The target was a glutathione transferase from Panagrolaimus.

Target sequence: MENAQIDSIFDIYKDAFKEAAGIYMWVKSPYYNQVPVFYHEIVEKQYGKLEDMKPKYDEAIEFYWPLIQKRLDKSGTGFFVSKLSWADFFLADKIETAMNLDENFEKKFPKMIEYKNRIHSEPKIQEYLKNRKESFY

Starting nanobody, numbered sequentially along the chain: QVQLQESGGGLVQAGGSLRLSCAASGNSFSLPFMGWYRQAPGKEREFVAAISDKGVTGYADSVKGRFTISRDNAKNTVYLQMNSLKPEDTAVYYCASLIGRYWGQGTQVTVSS

Modelled complex:
């Protein structure tokens, strides 16, 4: 039961932030300036400019984060499921990404900010992050 | 996480052909851009070819007309057909997805005179 709930947030995230929504995140990242300029040309040809991608990103944000907030409220534990799990670290990381990409994210989802801060304060997070290889996407 | 594994490298005579493959596994995210890069001893890694998930391709000038990049999205595999190979094509060839900064381990291509 809990493992299925945990796996589903990853799959739902992938679905929500695919195509133009996912490309928007990449284009806004610091790593986009490090790729060959040919990639910039392909991105513009295939997805348009940032203003063309942003509505798809906003749709993904407005779909995903209310869903997560509802599930977090239903849990009632302060964690995504009954106790601290990798789901909490995954979600906290993605909240941080959303905050970095949209200065209005905090105003829209103040409960997600509170949750992220609680998870980042966990004593176990430093051990967990030390052993995890970080991926941007 | 995404893992990229190249294959198909080897030794070939100048004028010959090789086909490289890059299989992606581990993660079901779409990989909208895949590319091939190469690095000869003592040189910086350089761009060779890229392909989008919709088939838009691009090539470095040094390989245009000789190399063809393609992909099979159902298999999460990208190919590099290398024809009319020259000794200066000798390098380790890397498959990469620059979204997420995934790189393969590389496959050696050696073109002899």
């Amino acid at each position: 039961m809990e493992n299925a709930q945990i796996d589903s947030i990853f799959d739902i995230y992938k679905d929500a932030f695919k195509e133009a929504a996912g490309i928007y995140m990449w284009v806004k990242s610091p790593y986009y300036n490090q790729v060959p300029v040919f990639y910039h040309e392909i991105v513009e040809k295939q997805y348009g400019k940032l203003e063309d991608m942003k509505p798809k990103y906003d749709e993904a944000i407005e779909f995903y984060w209310p869903l997560i907030q509802k599930r977090l409220d239903k849990s009632g534990t302060g964690f995504f499921v009954s106790k601290l799990s990798w789901a909490d670290f995954f979600l906290a990381d993605k909240i941080e990404t959303a905050m970095n990409l949209d200065e209005n994210f905090e105003k829209k989802f103040p409960k997600m900010i509170e949750y992220k801060n609680r998870i980042h304060s966990e004593p176990k997070i430093q051990e967990y992050l030390k052993n995890r290889k970080e991926s941007f996407y | 996480q995404v893992q990229l594994q190249e294959s198909g490298g080897g030794l070939v005579q100048a004028g010959g052909s090789l086909r490289l493959s890059c299989a992606a596994s581990g993660n079901s995210f779409s990989l909208p851009f895949m590319g091939w890069y190469r690095q000869a001893p003592g040189k910086e890694r350089e761009f060779v070819a890229a392909i989008s998930d919709k088939g838009v391709t691009g090539y470095a000038d040094s390989v245009k007309g000789r190399f063809t990049i393609s992909r099979d999205n159902a298999k999460n595999t990208v190919y590099l057909q290398m024809n009319s190979l020259k000794p200066e094509d000798t390098a380790v060839y890397y498959c990469a997805s620059l979204i997420g900064r995934y790189w393969g381990q590389g496959t050696q291509v050696t073109v002899s005179s």

Every structure and binding outcome described here was predicted by computation, and none was measured.

## Variant 1: positions 52 and 56

Mutating Ser52 to Ala and Val56 to Arg in the nanobody's CDR2 was predicted to be deleterious relative to the starting design, the first baseline. Ser52 had formed a hydrogen bond with target Gln46, and Val56 had rested against target Ile42. Alanine has no hydroxyl to make that bond, and arginine puts a long, charged chain beside a hydrophobic residue. Either could have been costly, but the variant could not be placed reliably on the target, so its contacts were unknown.

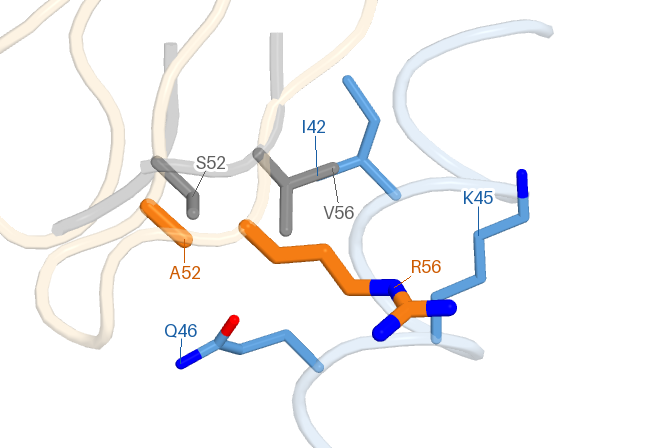
Ser52 to Ala and Val56 to Arg near target Ile42, Lys45 and Gln46, with old side chains in gray, new ones in orange and target residues in blue. Each close-up shows one of several predicted models, with close polar atoms joined by dashes; some don't hold up in repeat predictions, and the text doesn't count them.

## Variant 2: positions 29 and 33

Phe29 to Trp with Phe33 to Ser, both in CDR1, gave a poorer predicted binder than the baseline. Phe29 had touched only Lys14 of the target, whereas Phe33 had nestled among the target's helical residues Ile23, Trp26, Tyr39, Ile42, Val43 and Tyr47. No dependable complex emerged for the variant. A small, polar serine would probably leave that hydrophobic pocket unfilled, although the tryptophan may also have contributed.

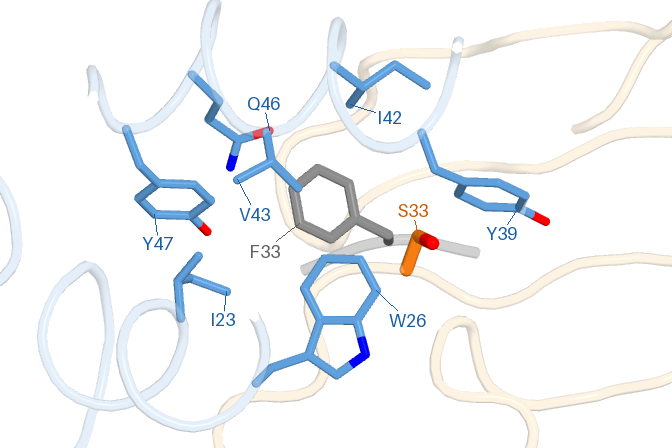
Phe33 to Ser among target Ile23, Trp26, Tyr39, Ile42, Val43 and Tyr47.

## Variant 3: positions 33 and 50

The variant carrying Phe33 to Tyr and Ala50 to Glu scored below the baseline. Its position on the target was uncertain, leaving only the old contacts as a guide. Tyrosine kept the ring at position 33 but added a hydroxyl, which would need room and a polar partner in the pocket. Ala50, in CDR2, had lain against target Phe38 and Tyr39, where burying a carboxylate would probably be expensive.

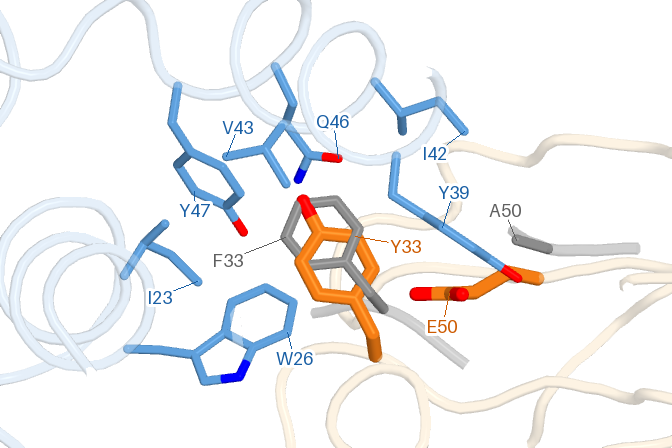
Phe33 to Tyr and Ala50 to Glu, with target residues including Ile23, Trp26, Tyr39 and Ile42.

## Variant 4: positions 29 and 56

Combining Phe29 to Trp with Val56 to Ser was expected to hurt binding. The mutations enlarged the ring that had met target Lys14 and removed the branched hydrocarbon that had met target Ile42. Again no trustworthy binding arrangement was found. Tryptophan at position 29 had now appeared in two poorer variants, but never alone, so its own effect remained unresolved.

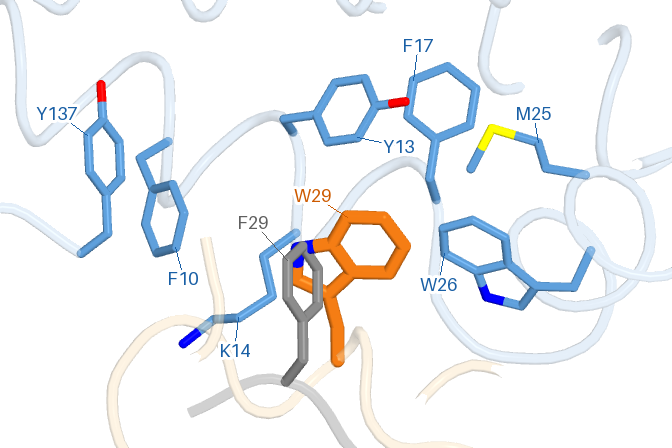
Phe29 to Trp, with target residues including Phe10, Tyr13, Lys14 and Phe17.

## Variant 5: positions 54 and 56

Lys54 to Gly together with Val56 to Phe was predicted to be deleterious, and the starting design remained the baseline. Glycine removed the CDR2 side chain that had lain along target Gln46, while phenylalanine brought a much larger group to the site beside target Ile42. The modelled complex was too uncertain to show new contacts. Charged, small polar and aromatic replacements for Val56 had all accompanied a decline, suggesting that a compact hydrophobe suited the site, though each came with a second mutation.

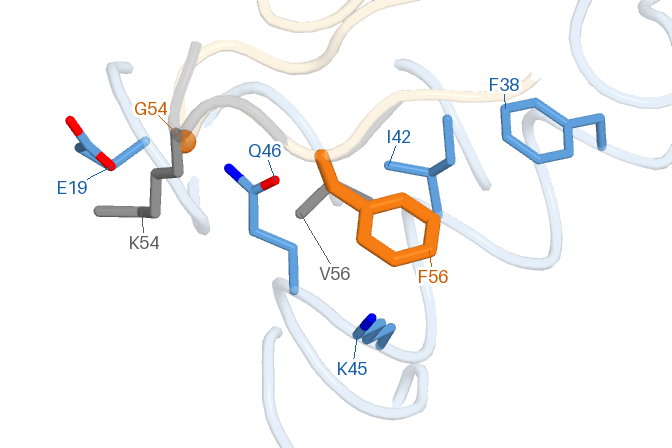
Lys54 to Gly and Val56 to Phe, laid onto the earlier design's pose near target Glu19, Ile42, Lys45 and Gln46.

## Variant 6: positions 53 and 98

Asp53 to Asn in CDR2 and Leu98 to Val in CDR3 produced a better predicted binder, which became the baseline. Asp53 had hydrogen-bonded to target Gln46, but its negative charge had sat close to that of target Glu19. Asn53 kept the bond to Gln46 and added one to Glu19. An amide is about the size of a carboxylate but is neutral and can donate hydrogen bonds, so it plausibly turned a repulsion into an attraction.

Leu98 had contacted target Val35 and Tyr39, and the shorter Val98 contacted Trp26 and Tyr39. Elsewhere, binder Asn27 reached target Phe10, and binder Pro32 lost contact with target Ile23. The charge change offered the clearer explanation, but neither mutation was tested alone.

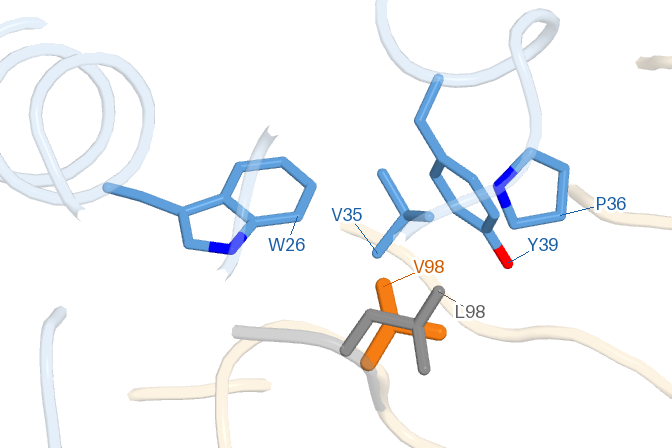
Leu98 to Val beside target Trp26, Val35, Pro36 and Tyr39.

## Variant 7: positions 52 and 58

With Ser52 to Asn and Gly58 to Arg, the design scored far below the new baseline. Ser52 had fitted against target Ile42 while hydrogen-bonding to Gln46, and Gly58, also in CDR2, had grazed target Phe38. Both replacements were larger, so crowding against the target's helical surface was a reasonable suspicion. It could not be checked, because the prediction did not settle on a credible complex.

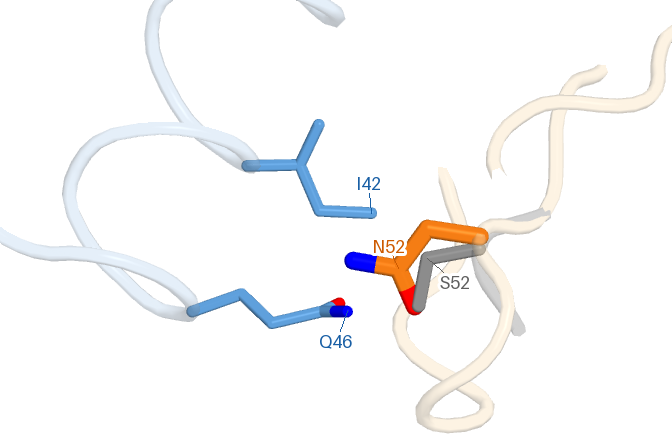
Ser52 to Asn, laid onto the earlier design's pose beside target Ile42 and Gln46.

## Variant 8: position 35

The single CDR1 mutation Gly35 to Leu was predicted to be deleterious. Gly35 had made only glancing contact with target Tyr39. Leu35 contacted target Trp26 and Phe136 instead, and the whole nanobody shifted. The binder's framework residue Tyr37 lost its hydrogen bond to target Tyr39, moving against target Tyr31 and bonding to its backbone. Binder Phe33 parted from target Ile42 and Asn27 from target Phe10, while Pro32 regained target Ile23. The leucine apparently found new partners only by displacing an arrangement that fitted better.

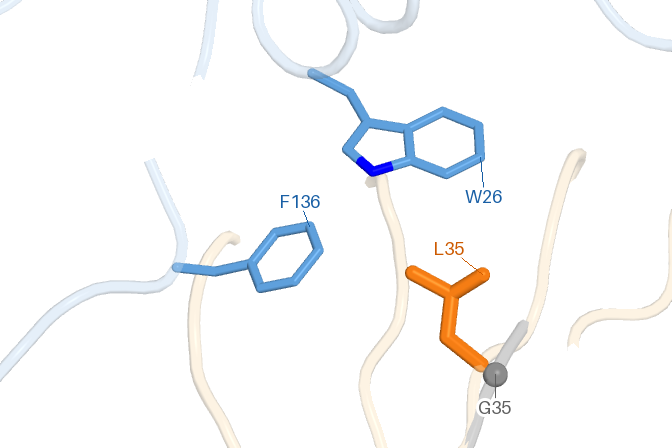
Gly35 to Leu near target Trp26 and Phe136, with the old binder laid onto the new pose.

## Variant 9: positions 28 and 35

A poorer predicted binder also resulted from Ser28 to Pro and Gly35 to Ala in CDR1. Before and after, position 28 only brushed target Lys14 and position 35 only brushed target Tyr39. However, binder Asn27 lost contact with target Phe10, and Arg101 in CDR3 lost its hydrogen bond to target Tyr31. The local contacts did not explain the decline, though proline and alanine both restrict the backbone more than the residues they replaced.

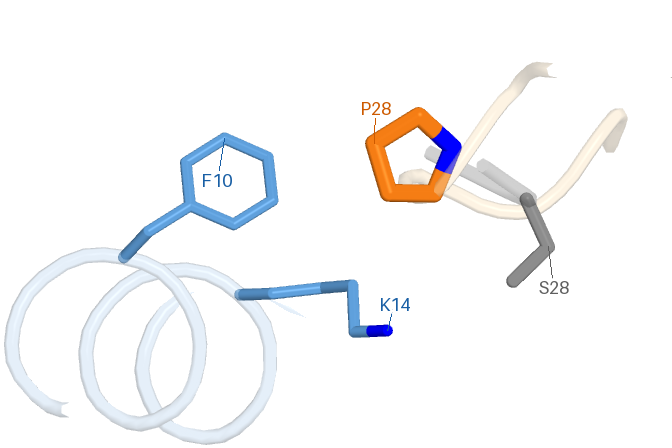
Ser28 to Pro near target Phe10 and Lys14.

## Variant 10: position 58

Gly58 to Ala, made alone, was predicted to be beneficial and was carried into the baseline. Where glycine had scarcely reached target Phe38, the added methyl group sat against both Phe38 and Ile42, probably filling a small hydrophobic gap. Binder Pro32 also gained contact with target Ile23, and binder Tyr37 with target Tyr39.

The contact of binder Asn27 with target Phe10 and the hydrogen bond from Arg101 to target Tyr31 disappeared, just as in variant 9. Their loss was therefore not enough to make a design worse.

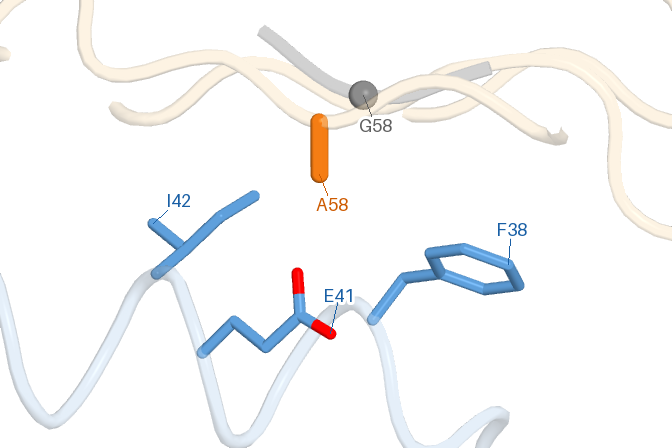
Gly58 to Ala beside target Phe38, Glu41 and Ile42.

## Variant 11: position 58

Enlarging the same residue, Ala58 to Leu, gave a far poorer predicted binder. The snug contact with target Phe38 and Ile42 gave way to a complex that could not be modelled with confidence. Since leucine is also hydrophobic, size was the likely problem. The gap seemed to admit a methyl group and little more, consistent with the result for arginine in variant 7.

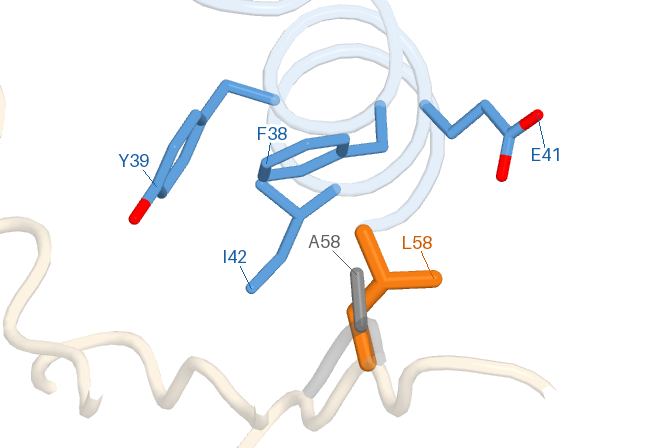
Ala58 to Leu near target Phe38, Tyr39, Glu41 and Ile42.

## Variant 12: positions 29 and 100

Phe29 to Ile with Gly100 to Leu was predicted to be neutral, and neither mutation was kept. Ile29 lost the contact that phenylalanine had made with target Lys14, and position 100 in CDR3 had no persistent target partner as either glycine or leucine. Unless the two effects cancelled, the Lys14 contact was worth little, and hydrophobic bulk that missed the target added nothing.

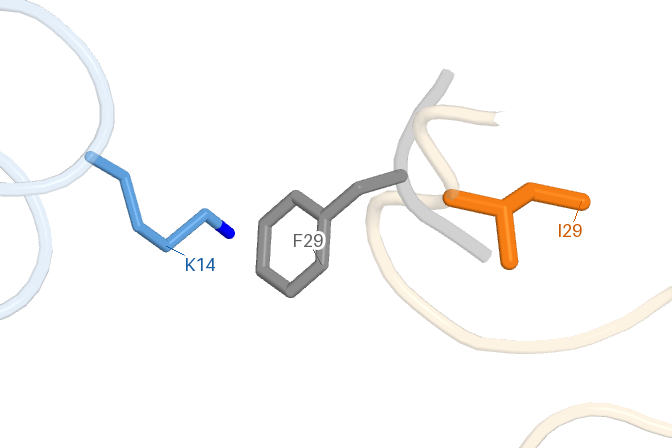
Phe29 to Ile near target Lys14.

## Variant 13: positions 50 and 57

Two CDR2 mutations, Ala50 to Ser and Thr57 to Ser, were expected to hurt binding substantially. Ser50 still lay against target Tyr39, while Ser57 lost threonine's light contact with target Ile42 and Lys45. Binder Tyr37 no longer packed against target Pro36 and Tyr39, and binder Val56 lost its contact with target Lys45. A hydroxyl at the tightly covered position 50 may have unsettled its neighbors, although the change at 57 could have shared the responsibility.

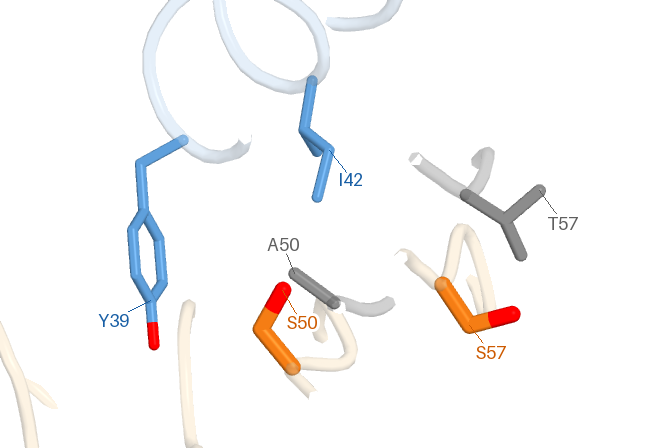
Ala50 to Ser and Thr57 to Ser near target Tyr39 and Ile42.

## Variant 14: positions 32 and 57

The pairing of Pro32 to Ile in CDR1 with Thr57 to Met scored above the baseline and replaced it. Pro32 had contacted target Ile23, and Ile32 extended this contact to Glu19. Nearby, binder Phe29 left target Lys14 and settled against Gly22 and Ile23. Met57 only skimmed target Ile42, giving up threonine's faint contact with Lys45. Better hydrophobic coverage around target Ile23 was thus the likelier source of the gain, though the two mutations were not separated.

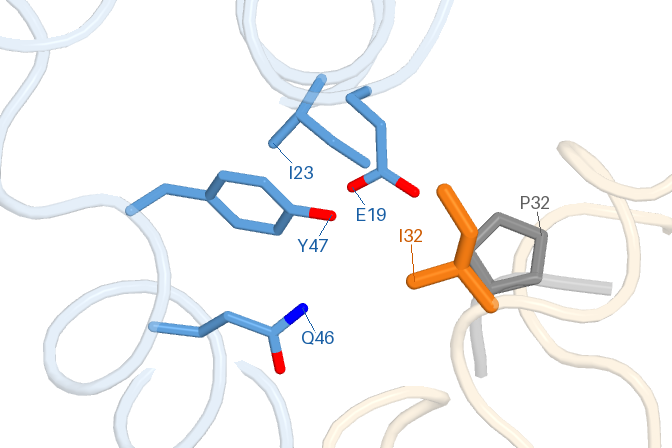
Pro32 to Ile beside target Glu19, Ile23, Gln46 and Tyr47.

## Variant 15: positions 54 and 99

Lys54 to Asn and Ile99 to Phe were together predicted to be strongly deleterious. Asn54 kept lysine's contact with target Gln46. In CDR3, Ile99 had touched only target Trp26, whereas Phe99 also reached Tyr32, Val35, Tyr39 and Val43. At the same time, binder Val98 lost target Val35 and Tyr39. The ring seemed to take over its neighbor's partners, so its wider reach did not imply a better fit. Removing a positive charge at position 54, near the acidic target Glu19, might also have mattered.

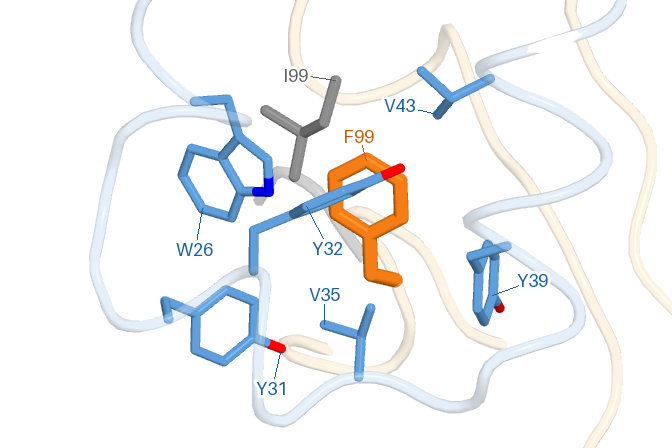
Ile99 to Phe among target Trp26, Tyr31, Tyr32, Val35, Tyr39 and Val43, with the old binder laid onto the new pose.

## Variant 16: positions 32 and 50

The variant with Ile32 to Trp and Ala50 to Thr scored far below the baseline. Trp32 kept target Glu19 and Ile23 and added Lys18. Thr50 retained target Tyr39, hydrogen-bonded to it and also touched Phe38. Binder Lys54 even formed a salt bridge with target Glu19, and binder Asn27 reached target Lys14.

Against these gains, binder Phe29 lost target Ile23, and Phe33 lost both Ile23 and Tyr47. The larger side chains may have lifted Phe33 partly out of its pocket, a cost the new contacts apparently could not repay.

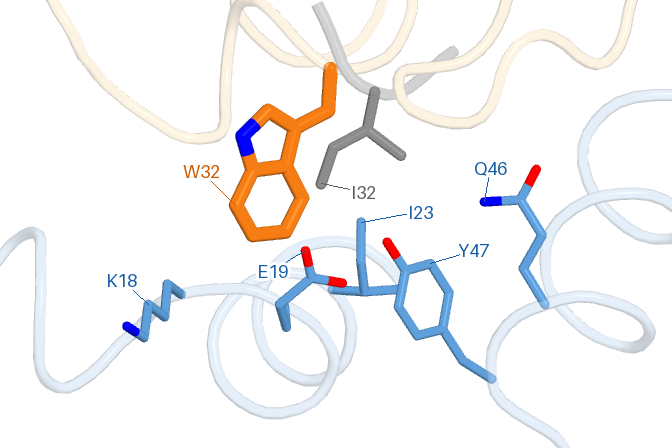
Ile32 to Trp near target Lys18, Glu19, Ile23, Gln46 and Tyr47.

## Variant 17: positions 52 and 59

Ser52 to Asp with Tyr59 to Ala, both in CDR2, made a much poorer predicted binder. Asp52 lost serine's hydrogen bond to target Gln46 and only grazed that residue and Ile42. Ala59 lost tyrosine's marginal contact with target Phe38. CDR1 loosened too, as Phe29, Ile32 and Phe33 parted from target Ile23, Glu19 and Tyr47, respectively.

Binder Asn27 gained target Lys14, Ala50 gained target Phe38, and the Ile99 backbone bonded to target Tyr137, evidently without compensating. Serine's small hydroxyl seemed particularly suited to position 52, although none of its replacements was tested alone.

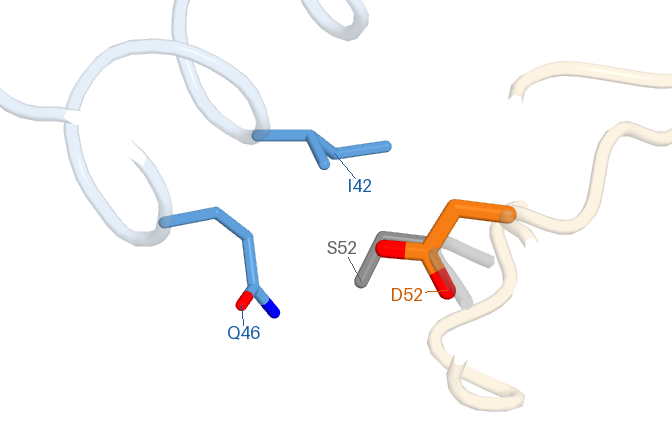
Ser52 to Asp beside target Ile42 and Gln46.

## The resulting design

The best design was variant 14, which carried Pro32 to Ile, Asp53 to Asn, Thr57 to Met, Gly58 to Ala and Leu98 to Val. It was a far better predicted binder than the starting nanobody, and its interface was modelled with confidence.

Final sequence: QVQLQESGGGLVQAGGSLRLSCAASGNSFSLIFMGWYRQAPGKEREFVAAISNKGVMAYADSVKGRFTISRDNAKNTVYLQMNSLKPEDTAVYYCASVIGRYWGQGTQVTVSS

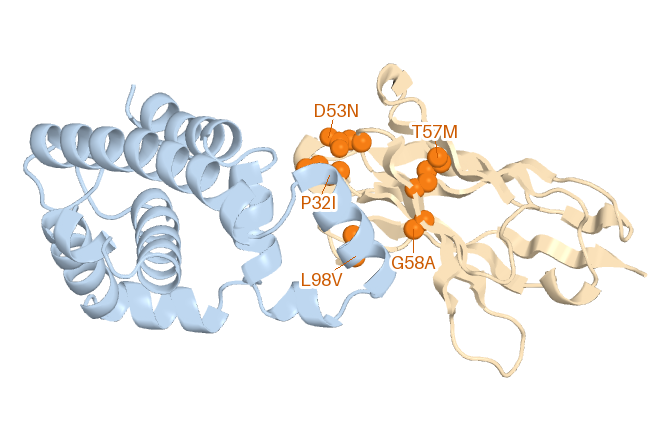
The final complex, with the target in pale blue, the binder in pale orange and side chains that differ from the start as orange spheres.

## What the predictions favored

The predictions favored close hydrophobic coverage of the target's helical surface. At its center, binder Phe33 filled the pocket formed by target Ile23, Trp26, Tyr39, Ile42, Val43 and Tyr47, with Ile32 and Phe29 also covering Ile23. The framework aromatics Tyr37 and Phe47, never mutated, lay over target Pro36 and Tyr39. In CDR3, the aliphatic Val98 and Ile99 met target Trp26, and Arg101 met target Tyr31.

Facing target Phe38, Tyr39 and Ile42, the preferred binder residues were small: glycine at 35, alanine at 50 and 58, and valine at 56. At the polar edge, the predictions favored neutral hydrogen-bonding groups, with Ser52 engaging target Gln46 and Asn53 engaging both Gln46 and Glu19.

The features to avoid were a negative charge close to target Glu19, polar replacements at binder positions 33 and 50, and bulky side chains at 35 and 58. Large aromatics at 32 and 99 were also suspect. Only the mutations to leucine at 35 and to alanine and leucine at 58 were tested singly, so the other preferences were less certain. Added contacts were generally expected to help only when the existing hydrophobic core stayed in place.